Side-chain variants of a minibinder against a barstar domain-containing protein

The target, a barstar (barnase inhibitor) domain-containing protein, is represented by this sequence: MTYGSRPGNLPGFMNDPNDDDGSQVVKLDHAESRELEALSLNRFPPTVSAGLDWDSAVYDERRSWGDEDDWAKIAADLLTPYVSEGRRVAVFWGDLRVPTVTIPAETAVRHARKLLSMEPHFWIYPLGGPVLIECLMDGQVTVAPIPSG

The starting design is a 78-residue minibinder: MKELKPYVKKQEDGTVLVSTSKKSLDKGMAFAVNYTEEEAKQLLEDAIEEAKEMGYTTPNEQYIYVARLIYTIPEENQ

In silico complex, binder last:
């Protein structure tokens, strides 16, 4: 099975039992990931190579980042409402071999720079929330309302 | 959306574009692989079959799964 076959490729803190934030990481099996994908990622029109089809989909905003510090500030801005609520987020990786995780929104903000080590891109879904966030390694972040259906 | 099919297109630089969407392939919005056309087709057929085996029953779900799977394919024809 290809899904989650390389859990060692997760950001290092997610596999470190001595890291306080690492203990709050939940690695999802494929069935659990599919359930969250169906609520979020899989409701958007796809492309084959560069994330979701933003020519077809409605989005709320797009921002650019030039370096890790820019991304970390953007992540903090976008996730602050969910940190305040104590909400968890799912992180879906563009590389299928890396298992989907859930982590506290606060953890995603604190370790935002380390999420950038994951090529080619990733998505963040605040659980139960109305939006999906896409971070492309080419420097684009898109926030979009999840299509109802 | 109809059932996914493998589409391939050889490029001038010798690589082969692969996609499960003909529209995306015709626009060049596709993965380029260092395989022959026949190898690229088989790769896509295997990926589509894997998506179905993993429980993705709609073409939209299969499409996203195949895109995430294709990233994992090694560059063994170099």
């Amino acid at each position: 099975m290809t899904y989650g076959s390389r859990p060692g490729n997760l950001p290092g803190f997610m596999n470190d039992p001595n890291d306080d934030d690492g203990s709050q990481v939940v690695k999802l099996d494929h069935a659990e990931s599919r359930e969250l994908e169906a609520l979020s990622l899989n409701r958007f029109p796809p492309t084959v190579s560069a994330g979701l089809d933003w020519d077809s989909a409605v989005y709320d905003e797009r921002r650019s980042w030039g370096d890790e510090d820019d991304w970390a500030k953007i992540a903090a801005d976008l996730l602050t409402p969910y940190v305040s609520e104590g909400r968890r987020v799912a992180v879906f990786w563009g590389d299928l071999r890396v298992p989907t995780v859930t982590i506290p929104a606060e953890t995603a903000v604190r370790h935002a720079r380390k999420l950038l080590s994951m090529e080619p891109h990733f998505w963040i879904y605040p659980l139960g929330g109305p939006v999906l966030i896409e971070c492309l390694m080419d420097g684009q972040v898109t926030v979009a309302p999840i299509p109802s259906g | 959306m109809k059932e996914l099919k493998p589409y391939v297109k050889k490029q001038e630089d010798g690589t082969v574009l692969v996609s499960t969407s003909k529209k995306s392939l015709d626009k060049g919005m596709a993965f380029a692989v260092n395989y022959t056309e026949e190898e690229a087709k088989q790769l896509l057929e295997d990926a589509i079959e894997e998506a179905k085996e993993m429980g993705y029953t709609t073409p939209n779900e299969q499409y996203i799964y195949v895109a995430r799977l294709i990233y994992t394919i090694p560059e063994e024809n170099q």

The site on the target includes the helical residues H30, R34, E37, L41 and N42, followed by a loop that presents P46, T47, V48 and S49. The stretch from W93 to R97 and the N-terminal residues M1 and T2 also contribute. The binder lays helix 3 across this surface, with further contacts from helix 2, the loop between these helices, and strand 3.

All structures and effects described here are computed predictions, untested by experiment. Each design is built from and compared with the reference, the best design so far, which at first is the starting sequence.

According to the model, I64→V probably lowers affinity for the target. In the reference, I64 projects from binder helix 3 against target L41, N42 and P46. Valine keeps the branched, nonpolar character but is shorter by a carbon, so it may fill this space less well. The variant cannot be placed on the target with confidence, which leaves its new contacts unknown, and I64 is retained.

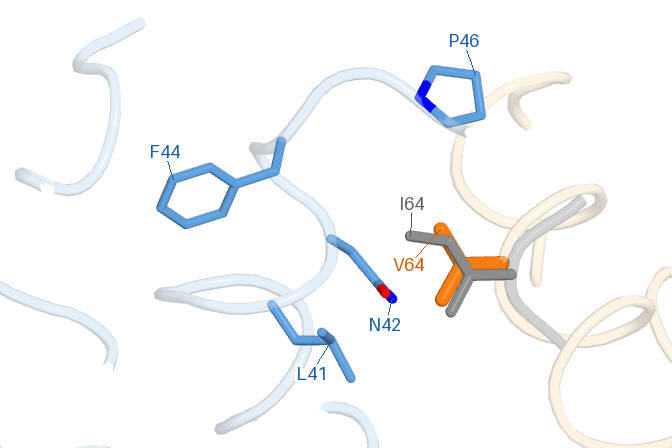
I64→V beside target L41, N42, F44 and P46, with the old side chain in gray, the new one in orange and target residues in blue. Only one of the repeated predictions is pictured each time, with dashes for its possible hydrogen bonds; the text goes by what most predictions agree on, which may be fewer bonds.

Carrying S19→V, the binder is predicted to interact with the target more weakly than the reference does. S19, in binder strand 2, only grazes target V48. Valine generally suits a strand and might seem a good partner for another valine, yet no reliable complex emerges. The marginal contact of the serine does not explain this result, and the mutation is dropped.

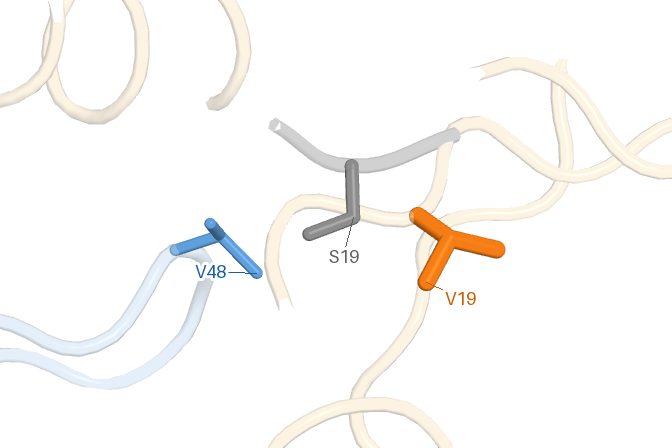
S19→V near target V48, with the variant superimposed on the pose of the reference.

The expected effect of Y56→F is to weaken binding. Y56 lies in the binder loop before helix 3, where it rests against target H30 and R34 and hydrogen bonds to H30 and E37. Phenylalanine preserves the ring and removes only the hydroxyl. Although the variant's binding geometry is uncertain, this suggests that the polar tip matters, and tyrosine stays.

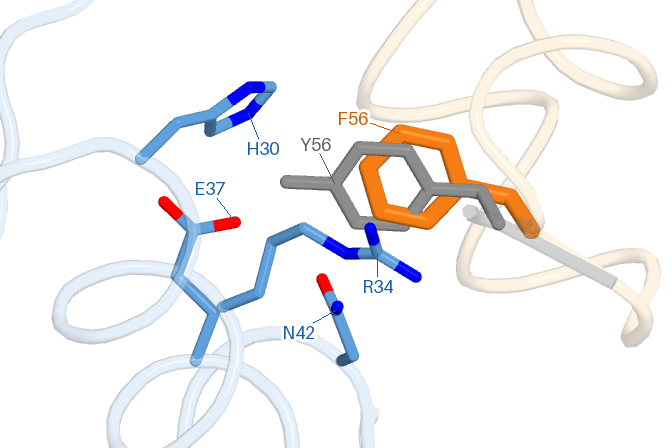
Y56→F among target H30, R34, E37 and N42.

In the model, F31→S probably leaves affinity about where it was. F31, on binder strand 3, lies against target V48 and S49, whereas serine makes no persistent contact with the target. Since so large a side chain can go without evident cost, the ring appears to give little net benefit. The reference is unchanged.

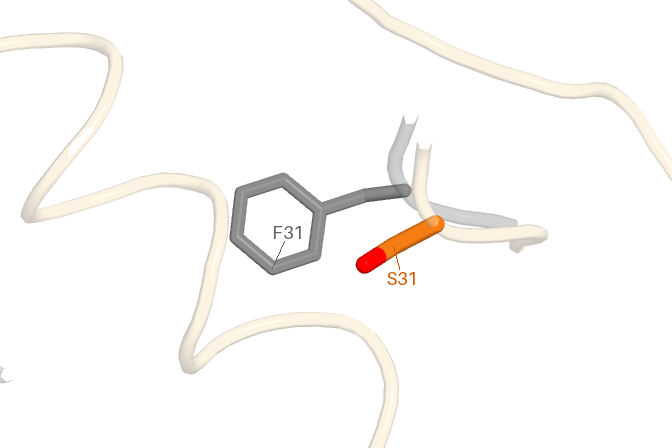
F31→S, with the earlier binder superimposed on the new pose.

With Y56→L, the binder forms a modelled interaction that is weaker than that of the reference. Leucine offers neither a flat ring to set against target H30 and R34 nor a hydroxyl for H30 and E37, and the variant has no well-defined placement. Both leucine and phenylalanine fall short, so nonpolar bulk alone seems insufficient in this loop.

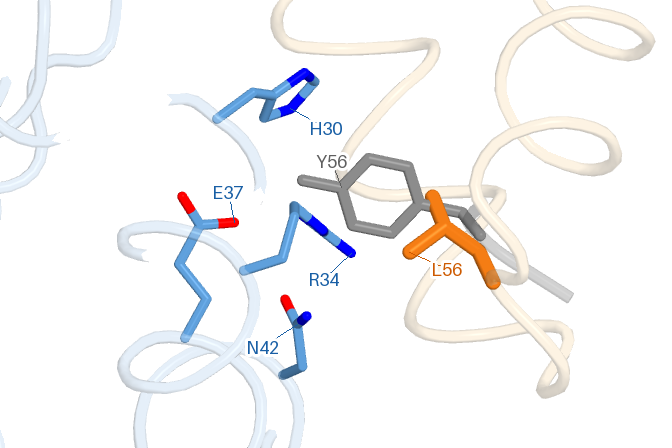
Y56→L with target H30, R34, E37 and N42.

What E50→F does to predicted binding is weaken it. E50, in binder helix 2, hydrogen bonds to target T2. Phenylalanine cannot make that bond and puts a large hydrophobic group in place of a charged one. Either change could be responsible, but without a trustworthy structure of the complex they cannot be distinguished. E50 is kept.

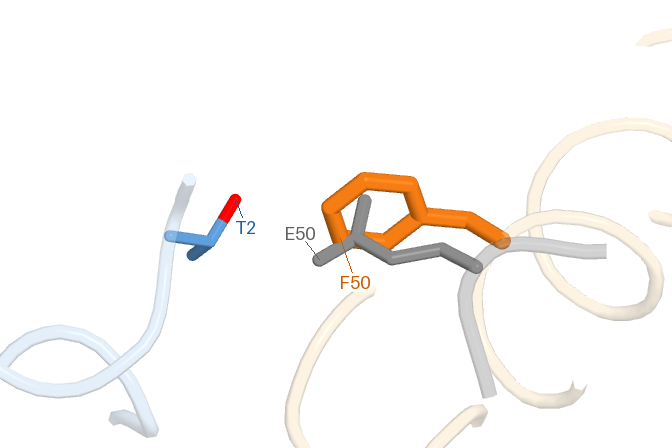
E50→F next to target T2.

Introduced together, E61→R and R68→K probably reduce affinity, according to the model. Both positions are in binder helix 3. E61 leans on target N42, while R68 forms a salt bridge with target E37, hydrogen bonds to the backbone of W93 and lies against G94 and L96. Lysine retains the positive charge but lacks the broad guanidinium group that lets arginine engage several partners, and the mutation at 61 reverses a charge. The new contacts are unresolved and neither mutation is examined alone, so the loss belongs to the pair. Neither is carried forward.

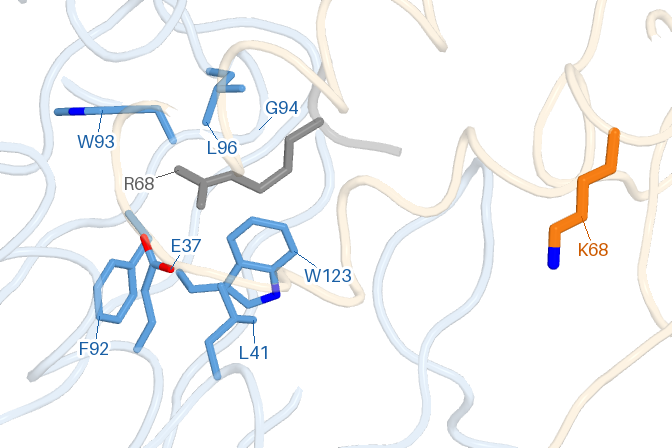
R68→K near target E37, W93, G94, L96 and W123, with the variant superimposed on the pose of the reference.

Bearing L69→M, the binder has a computed interaction that roughly matches that of the reference. L69 in binder helix 3 touches target T2 and L96, and methionine keeps only the contact with L96. Nearby, binder Y71 shifts its packing from target P120 to G94. The position seems to accept either nonpolar side chain, and with no clear gain, leucine remains.

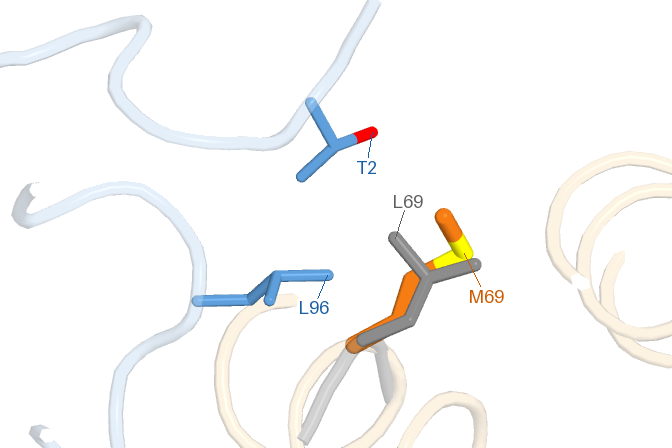
L69→M with target T2 and L96.

The predicted consequence of E50→K is weaker binding. The helix 2 carboxylate that bonds to target T2 gives way to a positive amine, and the model finds no dependable arrangement of the complex. Lysine and phenylalanine thus both do worse than glutamate. This points to some benefit of the acidic residue, though it could lie in charge balance or the binder's own fold as much as in the bond to T2.

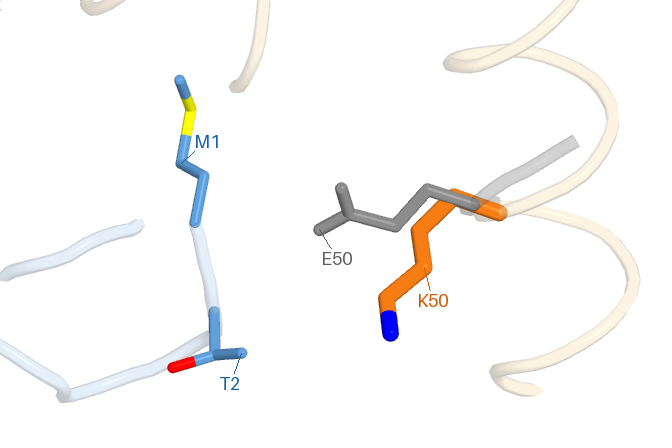
E50→K beside target M1 and T2.

Per the model, Y63→A probably boosts affinity for the target. Y63 extends from binder helix 3 over target P46, T47 and V48, while alanine reaches only P46. The reduced contact does not itself explain the gain. Possibly the tyrosine crowds the target loop, or alanine, a good helix former, steadies helix 3. This design becomes the reference.

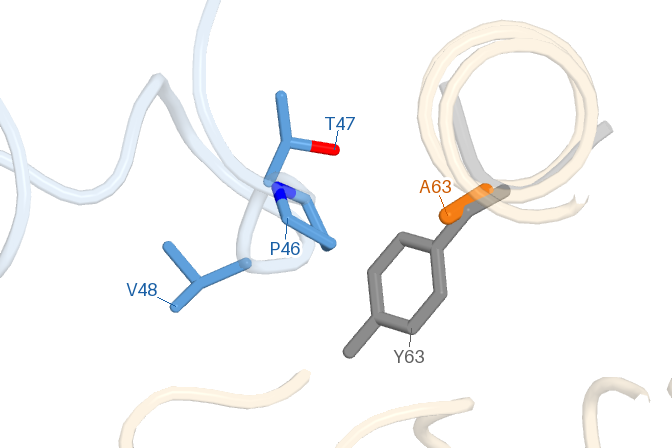
Y63→A against target P46, T47 and V48.

Carrying I64→Y, the binder is expected to hold the target far more weakly than the new reference does. There, I64 of helix 3 fits against target L41 and N42, whereas the tyrosine variant yields no credible placement. A long, rigid ring with a polar tip is probably hard to accommodate in this space. Together with the valine result, this suggests a close fit that penalizes both smaller and larger side chains, and I64 stays.

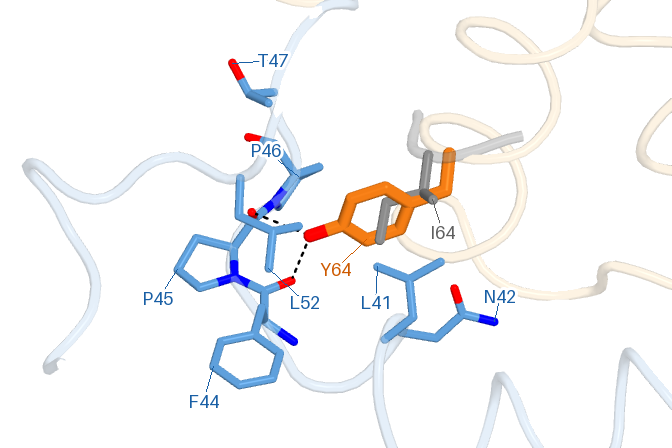
I64→Y among target L41, N42, F44, P46 and L52.

What S24→Q does to modelled binding is strengthen it. S24, in binder helix 1, simply rests against target V48. Glutamine hydrogen bonds to the backbone of target P46 and V48 and also contacts T47. Its greater reach, and an amide that can both donate and accept hydrogen bonds, plausibly suit the exposed main chain of a loop. Q24 joins A63 in the reference.

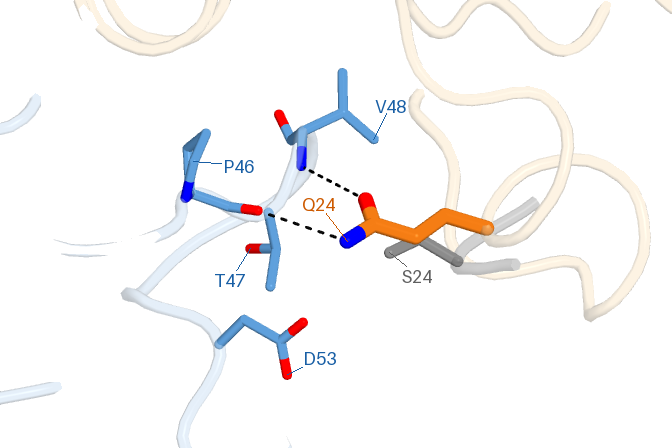
S24→Q alongside target P46, T47, V48 and D53.

The model indicates that N60→G probably lowers affinity. N60, early in binder helix 3, hydrogen bonds to the backbone of target N42 and F44, whereas glycine merely brushes P46. Elsewhere, binder F31 takes over from S19 in packing against target V48. The lost backbone bonds are a likely cause, and the flexibility of glycine may also loosen the helix. Asparagine is retained.

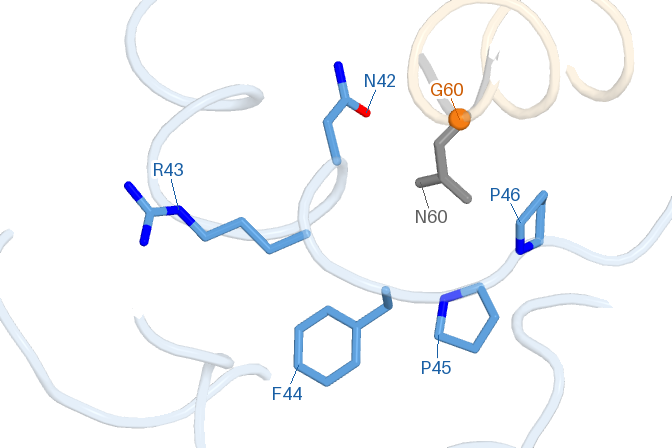
N60→G beside the target segment from N42 to P46.

When Y56→F is made in the binder that now carries A63 and Q24, the predicted interaction is far weaker than that of the reference. Once more the loop loses the hydroxyl that bonds to target H30 and E37, and no convincing complex results. The gains made beside the target's P46 to V48 segment apparently cannot stand in for this polar anchor, so Y56 remains.

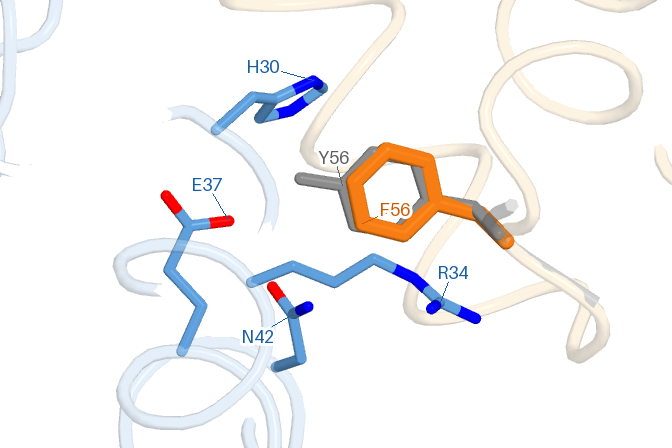
Y56→F shown with target H30, R34, E37 and N42.

The computed effect of F31→L is to strengthen binding. In the current reference, F31 on strand 3 makes only glancing contact with target V48, and leucine is similarly light against V48 and S49. The other changes lie around it: binder I70 now packs against target V48, while binder S19 loses its contact with that residue and binder Q24 loses its bond to the V48 backbone. Leucine may let neighboring side chains settle better while preserving nonpolar bulk that serine lacks, although the serine result comes from a different background. L31 is carried forward.

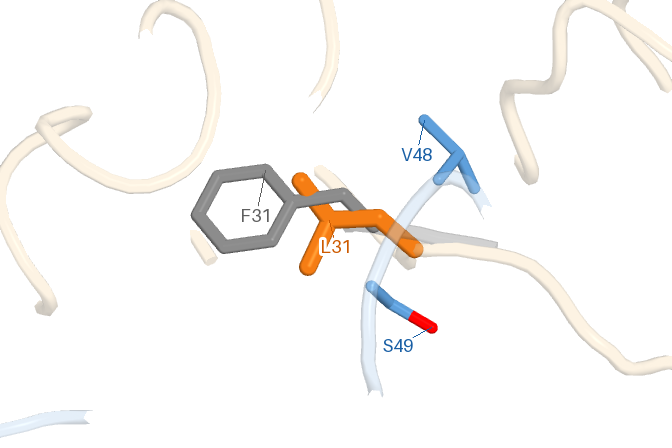
F31→L near target V48 and S49.

According to the model, V18→L and P74→K together probably raise affinity. On binder strand 2, V18 scarcely reaches target V48, and the longer leucine packs against it. Position 74, in helix 3, has no lasting target contact as either proline or lysine, but removing a proline may make the end of the helix more regular. Consistent with this, binder T72 gains a hydrogen bond to the backbone of target L96, and binder E76 comes against target R97. Meanwhile, binder Q24 and R68 lose their packing on target T47 and G94, respectively, and binder E50 loses its bond to target T2. Both mutations are kept, and neither can be credited separately.

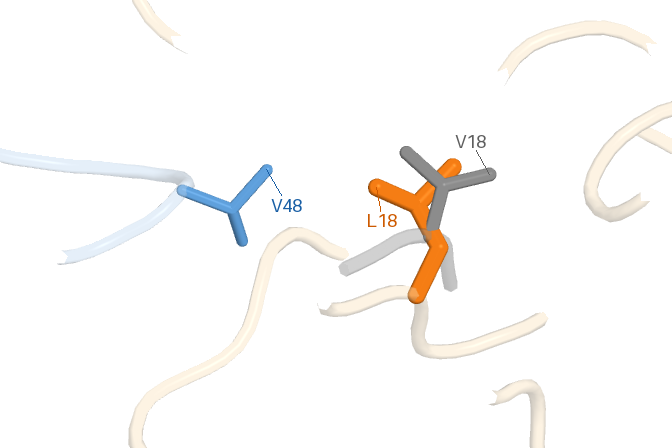
V18→L beside target V48.

This design is the best of the series, with predicted binding far stronger than that of the start. It combines V18→L, S24→Q, F31→L, Y63→A and P74→K: MKELKPYVKKQEDGTVLLSTSKKQLDKGMALAVNYTEEEAKQLLEDAIEEAKEMGYTTPNEQAIYVARLIYTIKEENQ

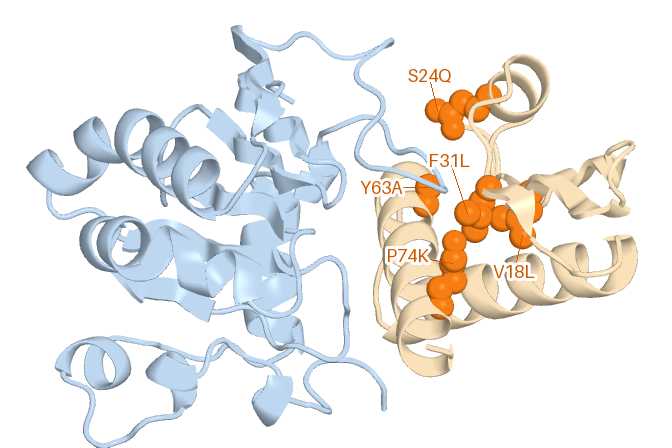
The whole final complex, with the target in pale blue, the binder in pale orange and the side chains that differ from the start as orange spheres.

The predictions favor a binder that surrounds a closely fitted nonpolar residue with specific polar groups. Binder position 64 prefers isoleucine, set against target L41, N42 and P46. Position 56 calls for tyrosine, whose hydroxyl reaches target H30 and E37, and position 60 for asparagine, which bonds to the backbone of target N42 and F44. Binder R68, linking target E37 to the W93 backbone, is also worth preserving, although the evidence comes only from a double mutation. Further along helix 3, leucine or methionine at 69 serves against target L96.

Around the target loop from P46 to S49, the predictions favor aliphatic side chains over aromatic ones at binder positions 63 and 31, namely alanine and leucine. They also favor glutamine at 24, which in the final complex bonds to target D53 and the P46 backbone, and leucine at 18 in combination with lysine at 74. The changes to avoid, on the same computed evidence, are shrinking or enlarging binder I64, removing the hydrogen-bonding groups of Y56 or N60, placing valine at 19, replacing E50 with phenylalanine or lysine, and combining arginine at 61 with lysine at 68.